# Tuning a nanobody against a copper(I)-binding protein

The starting design is a nanobody that lies across the strands of its target, a copper(I)-binding protein from Chromatiaceae, using all three CDR loops and part of its framework. Every effect on binding described here is a prediction drawn from computer-built interfaces, with neither structures nor outcomes measured.

Starting nanobody: QVQLVESGGGLVQAGGSLRLSCAASGFTSSISIMHWYRQAPGKEREWVAAIFVDDGYTHYADSVKGRFTISRDNAKNTVYLQMNSLKPEDTAVYYCNVLADNPFGGWTNYWGQGTQVTVSS

Target: MPGYASPLLAATLFTALSFSALGAEVSIGDPYARAVPPGQPNSAVFMSLENQTGENQALVGAESAVSEVVELHTHVEEDGMMRMRRIEKIEVPAGETVTLKPGGLHVMLIGLKQPLEPGDTVDLTLTFEDGSRIPVEAPVRRIEVQMQRTAH

Backbone model:
Amino acid sequence: MPGYASPLLAATLFTALSFSALGAEVSIGDPYARAVPPGQPNSAVFMSLENQTGENQALVGAESAVSEVVELHTHVEEDGMMRMRRIEKIEVPAGETVTLKPGGLHVMLIGLKQPLEPGDTVDLTLTFEDGSRIPVEAPVRRIEVQMQRTAH
Amino acid sequence: QVQLVESGGGLVQAGGSLRLSCAASGFTSSISIMHWYRQAPGKEREWVAAIFVDDGYTHYADSVKGRFTISRDNAKNTVYLQMNSLKPEDTAVYYCNVLADNPFGGWTNYWGQGTQVTVSS
Repeated sequence: MPGYASPLLAATLFTALSFSALGAEVSIGDPYARAVPPGQPNSAVFMSLENQTGENQALVGAESAVSEVVELHTHVEEDGMMRMRRIEKIEVPAGETVTLKPGGLHVMLIGLKQPLEPGDTVDLTLTFEDGSRIPVEAPVRRIEVQMQRTAH
Repeated sequence: QVQLVESGGGLVQAGGSLRLSCAASGFTSSISIMHWYRQAPGKEREWVAAIFVDDGYTHYADSVKGRFTISRDNAKNTVYLQMNSLKPEDTAVYYCNVLADNPFGGWTNYWGQGTQVTVSS
């Protein structure tokens, strides 16, 4: 009785988890720290955050050795009064640029441990919600403060 | 006119307690952060604690953590520093500092005149 069976080729499906290089990190543009007179307890860091990663991102923290505390802040206007507000994160939607600027979003430096004079550099590390950490060198600049208006 | 009036300093034995107060008045913009600083003889002024007025979030220097408590009374626009388990090393002039928002998008820090705290051994 001729019986020949071709062996079944068992194709082992090898599922390779391909770890593609994820898209570029959020890009940091024009970082700078506000110069403050000696003995002043606070300053801030400003920059632009450009998200070309293809996914929504959020800045969730920052660290720097120049101050006791580093926080994310915004300003809001309520009843004609500007109010600084601590926030947990700064959203940076996919394909968008978010600007941290005087009078708006900023990285707040609380309890400065050293002077911040023009010519100095503030080193900080930004932490994003996806776990990425981005080192930033922020030159200290004198900011041209808009002329303050005296309240009646 | 802007005024910061500190009170509650004095002489206390080591292990004792004091409560400092800072009453803020005359501000035309929002107070956002209130601080305590101190300056011991022959030393640079150092940060002690901060409180965020909006939500009451607090920060402390390591040297005072667990012994000092910063708090506020929004109805009186007053910040307090409860100082417990005082040590001779806590001897200093204690300064209130207030960060007030500028209505045009900046801020200004204001300093009080200071109150002396002396901790005897």

Numbering is sequential along each chain, with no antibody scheme. CDR2 faces target Arg85 and Arg86, CDR1 and CDR3 converge on target Met84, and aromatic framework residues rest on target Pro41 and Val69. Each mutant is made from the best nanobody so far, the incumbent, and compared with it.

## 1. D54R and D55L

In CDR2, Asp54 and Asp55 form salt bridges with target Arg85 and Arg86, respectively. What happens when they become arginine and leucine?

Predicted affinity is far lower, and no reliable pose emerges. Removing both acids and adding a positive charge beside two arginines probably turns attraction into repulsion.

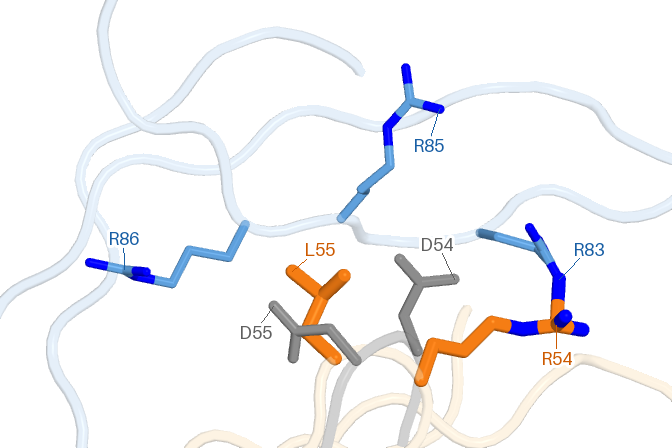
D54R and D55L near target Arg83, Arg85 and Arg86, with old side chains gray, new ones orange and target residues blue. These views use one predicted model apiece and draw its polar contacts as dashes; the text follows the consensus of the predictions, so the two can differ.

## 2. S29E

Ser29 in CDR1 only grazes target Met81. Does a glutamate here matter?

Predicted affinity is essentially unchanged, so the starting design stays. Glu29 brushes target Met147, and nanobody Asp54 settles against target Arg85. Position 29 seems too peripheral for the acid to contribute much.

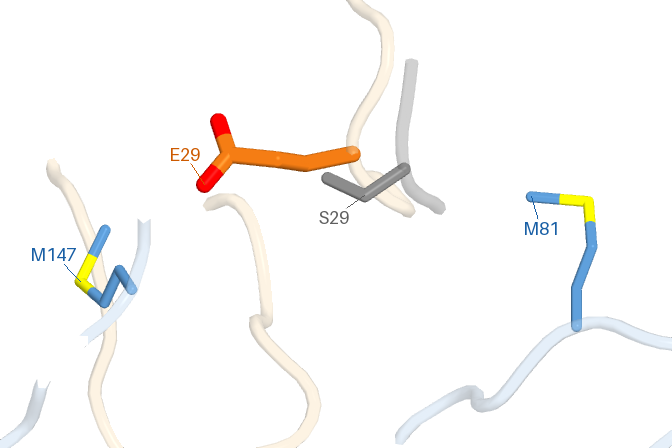
S29E with target Met81 and Met147.

## 3. L99A

Leu99 in CDR3 rests against target Asn42 and Met84. How does the smaller alanine fare?

It is predicted to impair binding severely, and the nanobody's placement becomes uncertain. Trimming leucine to a methyl group likely leaves a gap within the interface.

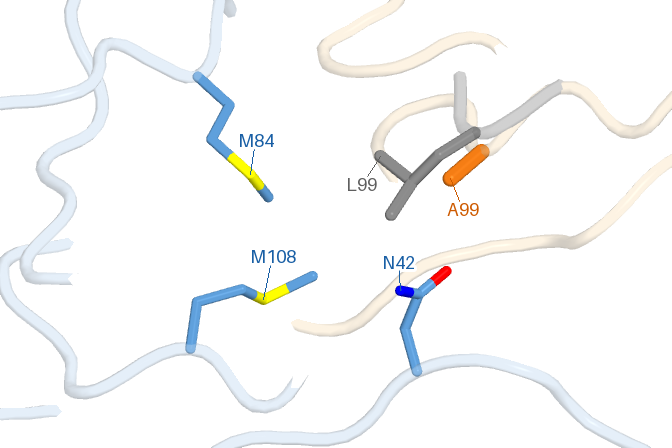
L99A, laid onto the incumbent's pose, with target Asn42, Met84 and Met108.

## 4. F104R and W107L

In CDR3, Phe104 touches target Gln148 and Arg149, while Trp107 covers target Ser43, Ala44, Met84 and Met108. What do arginine and leucine do in their places?

Predicted affinity is much lower, with no dependable pose. Leucine probably cannot cover the surface that tryptophan spans, although F104R may share the blame.

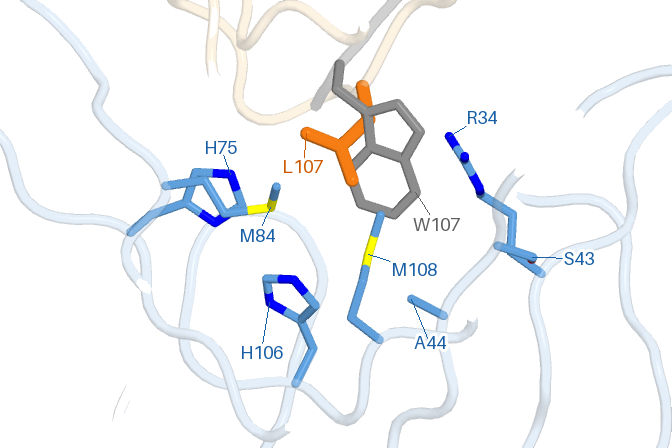
W107L with target Ser43, Ala44, Met84 and Met108.

## 5. H59F and W107S

His59 in CDR2 touches target Val69 and hydrogen-bonds to target Glu71, and nanobody Trp107 lies on the target's Met84 and Met108 patch. What if they become phenylalanine and serine?

The pair is predicted to impair binding greatly, leaving the pose unresolved. Phenylalanine cannot make histidine's hydrogen bond, and serine offers little nonpolar surface. Either loss could be responsible.

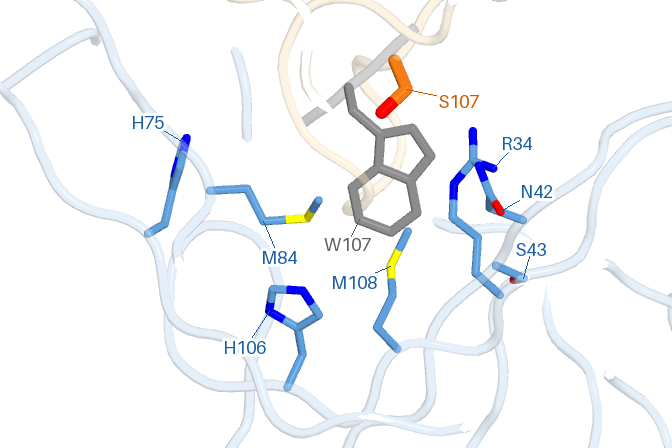
W107S with target Ser43, Met84 and Met108.

## 6. S29R and I33V

In CDR1, Ser29 skims target Met81 and Ile33 leans on target Ile110. What follows from arginine at the first site and valine at the second?

Predicted affinity is far lower, and the complex has no clear arrangement. Valine may fall short of target Ile110, or the new arginine may be repelled by this arginine-rich face.

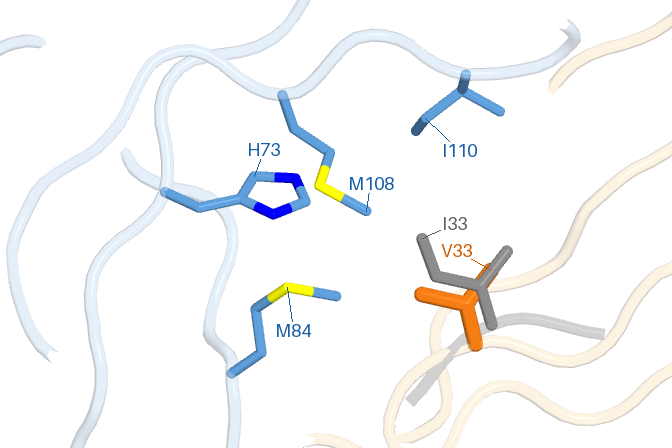
I33V with target His73, Met84, Met108 and Ile110.

## 7. S30T and Y57F

Ser30 in CDR1 contacts target Arg83, and Tyr57 in CDR2 lies against target Arg86. What comes of adding a methyl to one and removing a hydroxyl from the other?

The mutant is predicted to improve binding and becomes the incumbent. Both contacts persist, and Thr30 adds a hydrogen bond to the backbone of target Met82, though nanobody Asp101 loses contact with target Arg83. Threonine's branch may help orient its hydroxyl, but neither mutation can be credited alone.

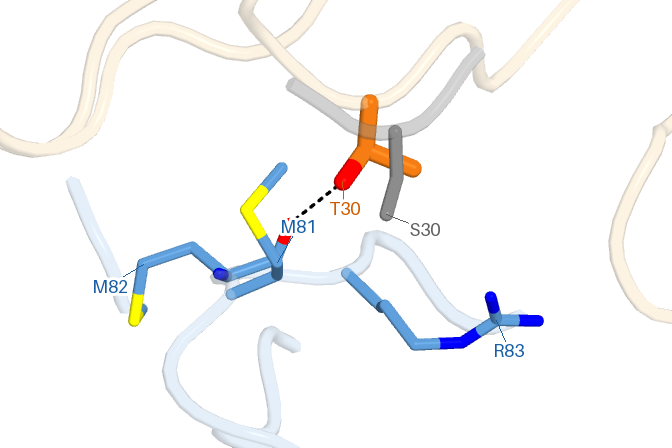
S30T with target Met81, Met82 and Arg83.

## 8. T28P and F57Q

Thr28 in CDR1 lightly touches target Met81, and nanobody Phe57 now rests on target Arg86. How do proline and glutamine compare?

Predicted affinity is much lower, without a trustworthy pose. Proline may distort CDR1, while glutamine gives up the ring that lies against the arginine.

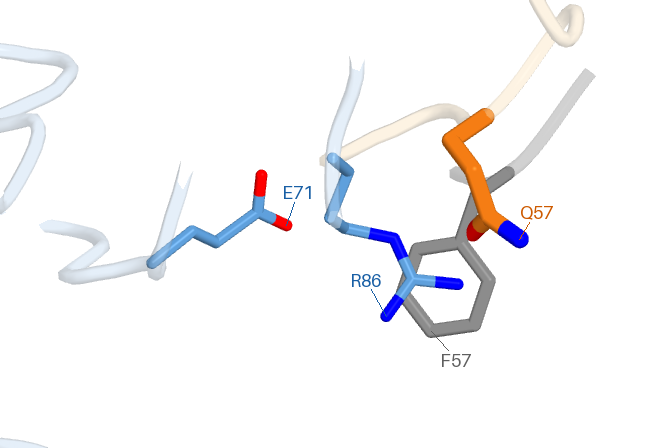
F57Q with target Glu71 and Arg86.

## 9. F57L

What if nanobody Phe57, beside target Arg86, changes alone to another hydrophobic residue, leucine?

This is predicted to impair binding sharply. Leu57 still touches target Arg86, so the contacts alone do not explain it. Since tyrosine and phenylalanine both serve here, the arginine may favor a flat aromatic partner, as in a cation–π interaction.

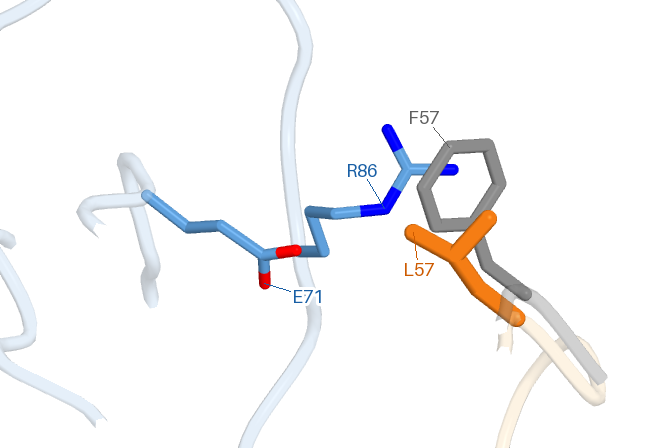
F57L with target Glu71 and Arg86.

## 10. D101F and G105S

Asp101 in CDR3 hydrogen-bonds to target His75 and the backbone of target Met84, and nanobody Gly105 pairs backbone to backbone with target Gly103. What do phenylalanine and serine bring?

Predicted affinity is lower. Phe101 rests on target His75 and Met82 without the former hydrogen bonds, and Ser105 makes no lasting contact. The new packing apparently fails to repay the polar interactions lost at both sites.

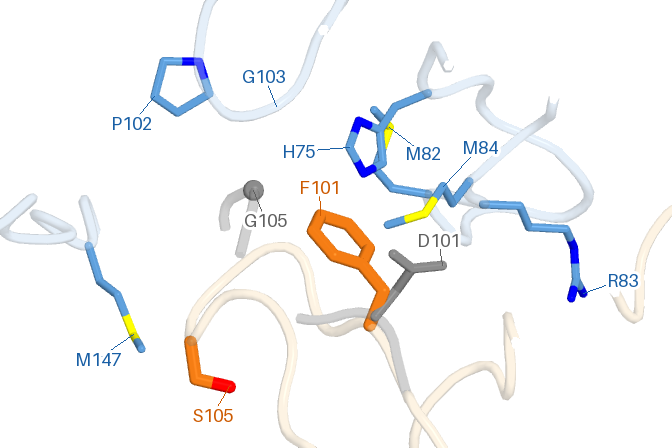
D101F and G105S with target His75, Met82, Met84 and Gly103.

## 11. F104S and N109D

In the incumbent's CDR3, Phe104 touches target Met147, while Asn109 sits on target Pro41 and hydrogen-bonds to target Asn42. How does a switch to serine and aspartate turn out?

Predicted affinity is higher, and both mutations are carried forward. Ser104 has no stable partner, and Asp109 keeps the asparagine's contacts. Nanobody Ser32 regains a hydrogen bond to the backbone of target Met84, and nanobody Asp101 gains contact with target Met82 and Arg83. The benefit may be indirect, with either mutation helping the loops settle.

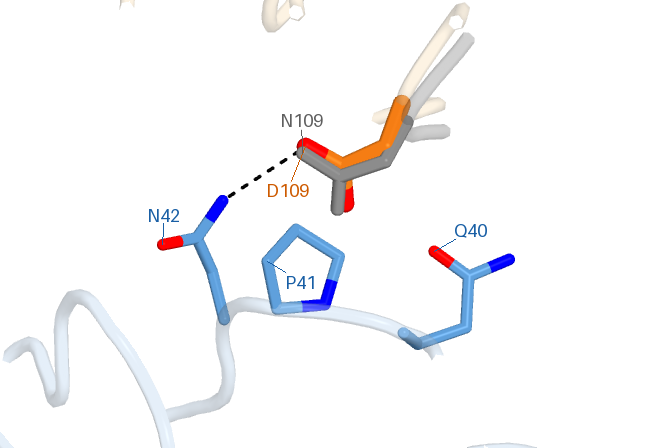
N109D with target Gln40, Pro41 and Asn42.

## 12. N97Y

Asn97, at the base of CDR3, just reaches target Pro41 and Asn42. What does a larger tyrosine do?

It is predicted to impair binding heavily. Tyr97 contacts target Pro41 and hydrogen-bonds to target Asn42, but nanobody Asp109 loses those same interactions, and framework Trp47 parts from target Val69. The ring seems to displace its neighbors.

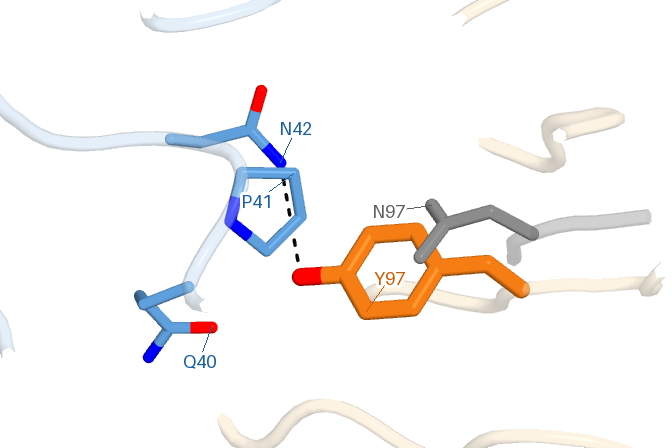
N97Y with target Gln40, Pro41 and Asn42.

## 13. D101Q

Nanobody Asp101 touches target Met82 and Arg83 and hydrogen-bonds to the target's His75 and Met84 backbone. How does glutamine, longer and neutral, perform?

Predicted affinity is far lower. Gln101 keeps both hydrogen bonds, but nanobody Ser32 loses its bond to target Met84. The extra length may unsettle CDR1, and the missing charge may matter near target Arg83.

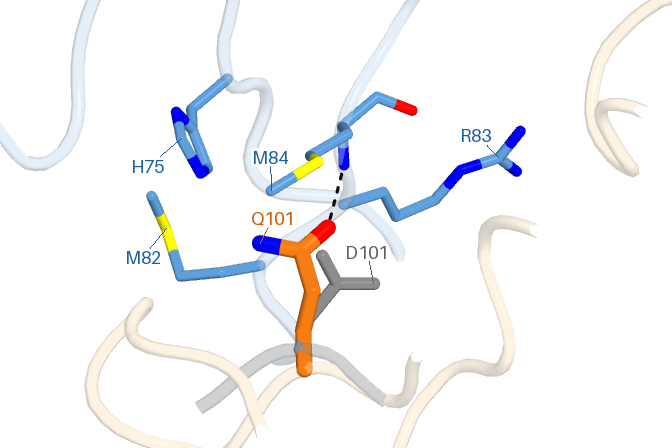
D101Q with target His75, Met82, Arg83 and Met84.

## 14. I33P and L99T

Nanobody Ile33 now only brushes target His73, Met84 and Ile110, while nanobody Leu99 still presses on target Asn42 and Met84. What is the effect of proline and threonine?

Together they are predicted to impair binding severely, and no convincing pose remains. Threonine may underfill the leucine's space, as alanine seems to, and proline could also bend CDR1.

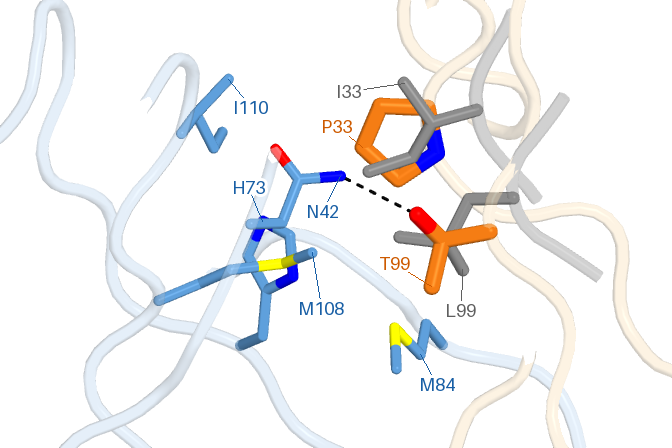
L99T and I33P with target Asn42, His73, Met84 and Ile110.

## 15. D54T and D101I

Nanobody Asp54 pairs with target Arg85, and nanobody Asp101 bonds to the target's His75 and Met84 backbone. What if threonine and isoleucine replace them?

Predicted affinity is lower. Thr54 merely grazes target Met84 and Arg85, Ile101 touches target Met82 and Met84 without hydrogen bonds, and nanobody Ser32 loses its bond too. New contacts, from nanobody His35 to target Asn42 and nanobody Trp107 to target His106, appear insufficient to compensate.

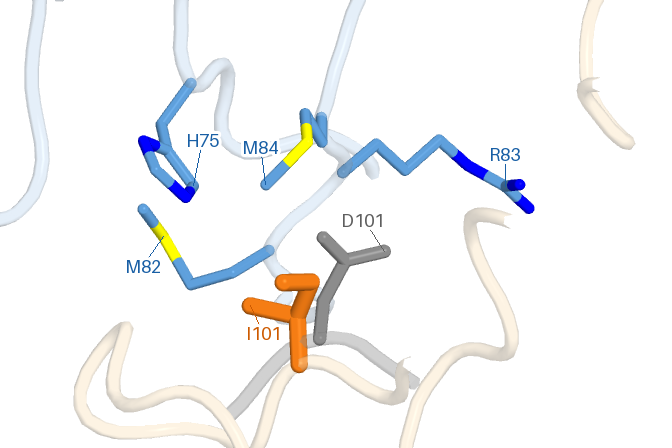
D101I with target His75, Met82, Arg83 and Met84.

## 16. F52N

Phe52 in CDR2 lies among target Glu71, His73, Arg86 and Ile110. How does a small, polar asparagine fare?

It is predicted to improve binding and is kept. Asn52 hydrogen-bonds to target Glu71 and still touches target Arg86. Nanobody Thr30 gains contact with target Met81 and nanobody His35 bonds to target Asn42, while nanobody Asp101 loses its bond to target His75. An amide probably suits this largely polar patch better than a phenyl ring.

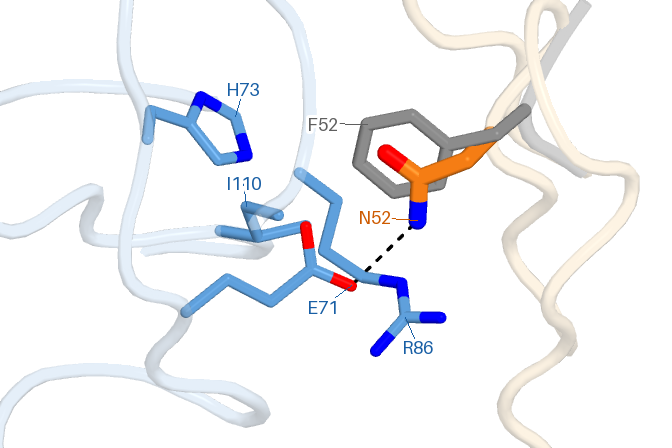
F52N with target Glu71, His73, Arg86 and Ile110.

## The resulting design

The best design carries S30T, F52N, Y57F, F104S and N109D. Its predicted affinity is far higher than the starting design's, and its interface is modelled with confidence.

Final nanobody: QVQLVESGGGLVQAGGSLRLSCAASGFTSTISIMHWYRQAPGKEREWVAAINVDDGFTHYADSVKGRFTISRDNAKNTVYLQMNSLKPEDTAVYYCNVLADNPSGGWTDYWGQGTQVTVSS

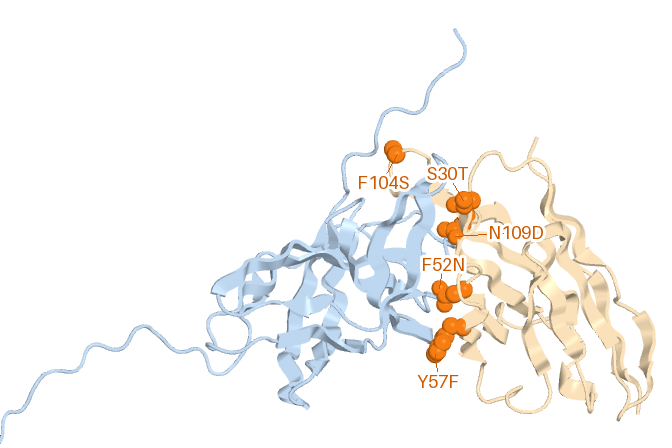
The whole final complex, with the target pale blue, the nanobody pale orange and side chains that differ from the start as orange spheres.

## What this target wants

The predictions favor bulky nonpolar side chains over target Met84, supplied by nanobody Leu99 and probably Trp107, which is never mutated alone. Beside them, they favor short polar residues, Thr30, Ser32 and Asp101, that hydrogen-bond to the target backbone at Met82 and Met84.

In CDR2, they favor acids at 54 and 55 facing target Arg85 and Arg86, an aromatic ring at 57, and hydrogen-bond donors at 52 and 59 for target Glu71. Nanobody Tyr37, Asp109 and Trp111 surround target Pro41, while nanobody position 104 can do without a ring, at least alongside N109D.

The changes to avoid, by these predictions, are shrinking the nonpolar core, stripping the CDR2 acids, replacing Asp101 with something larger, losing the ring at 57 and crowding position 97.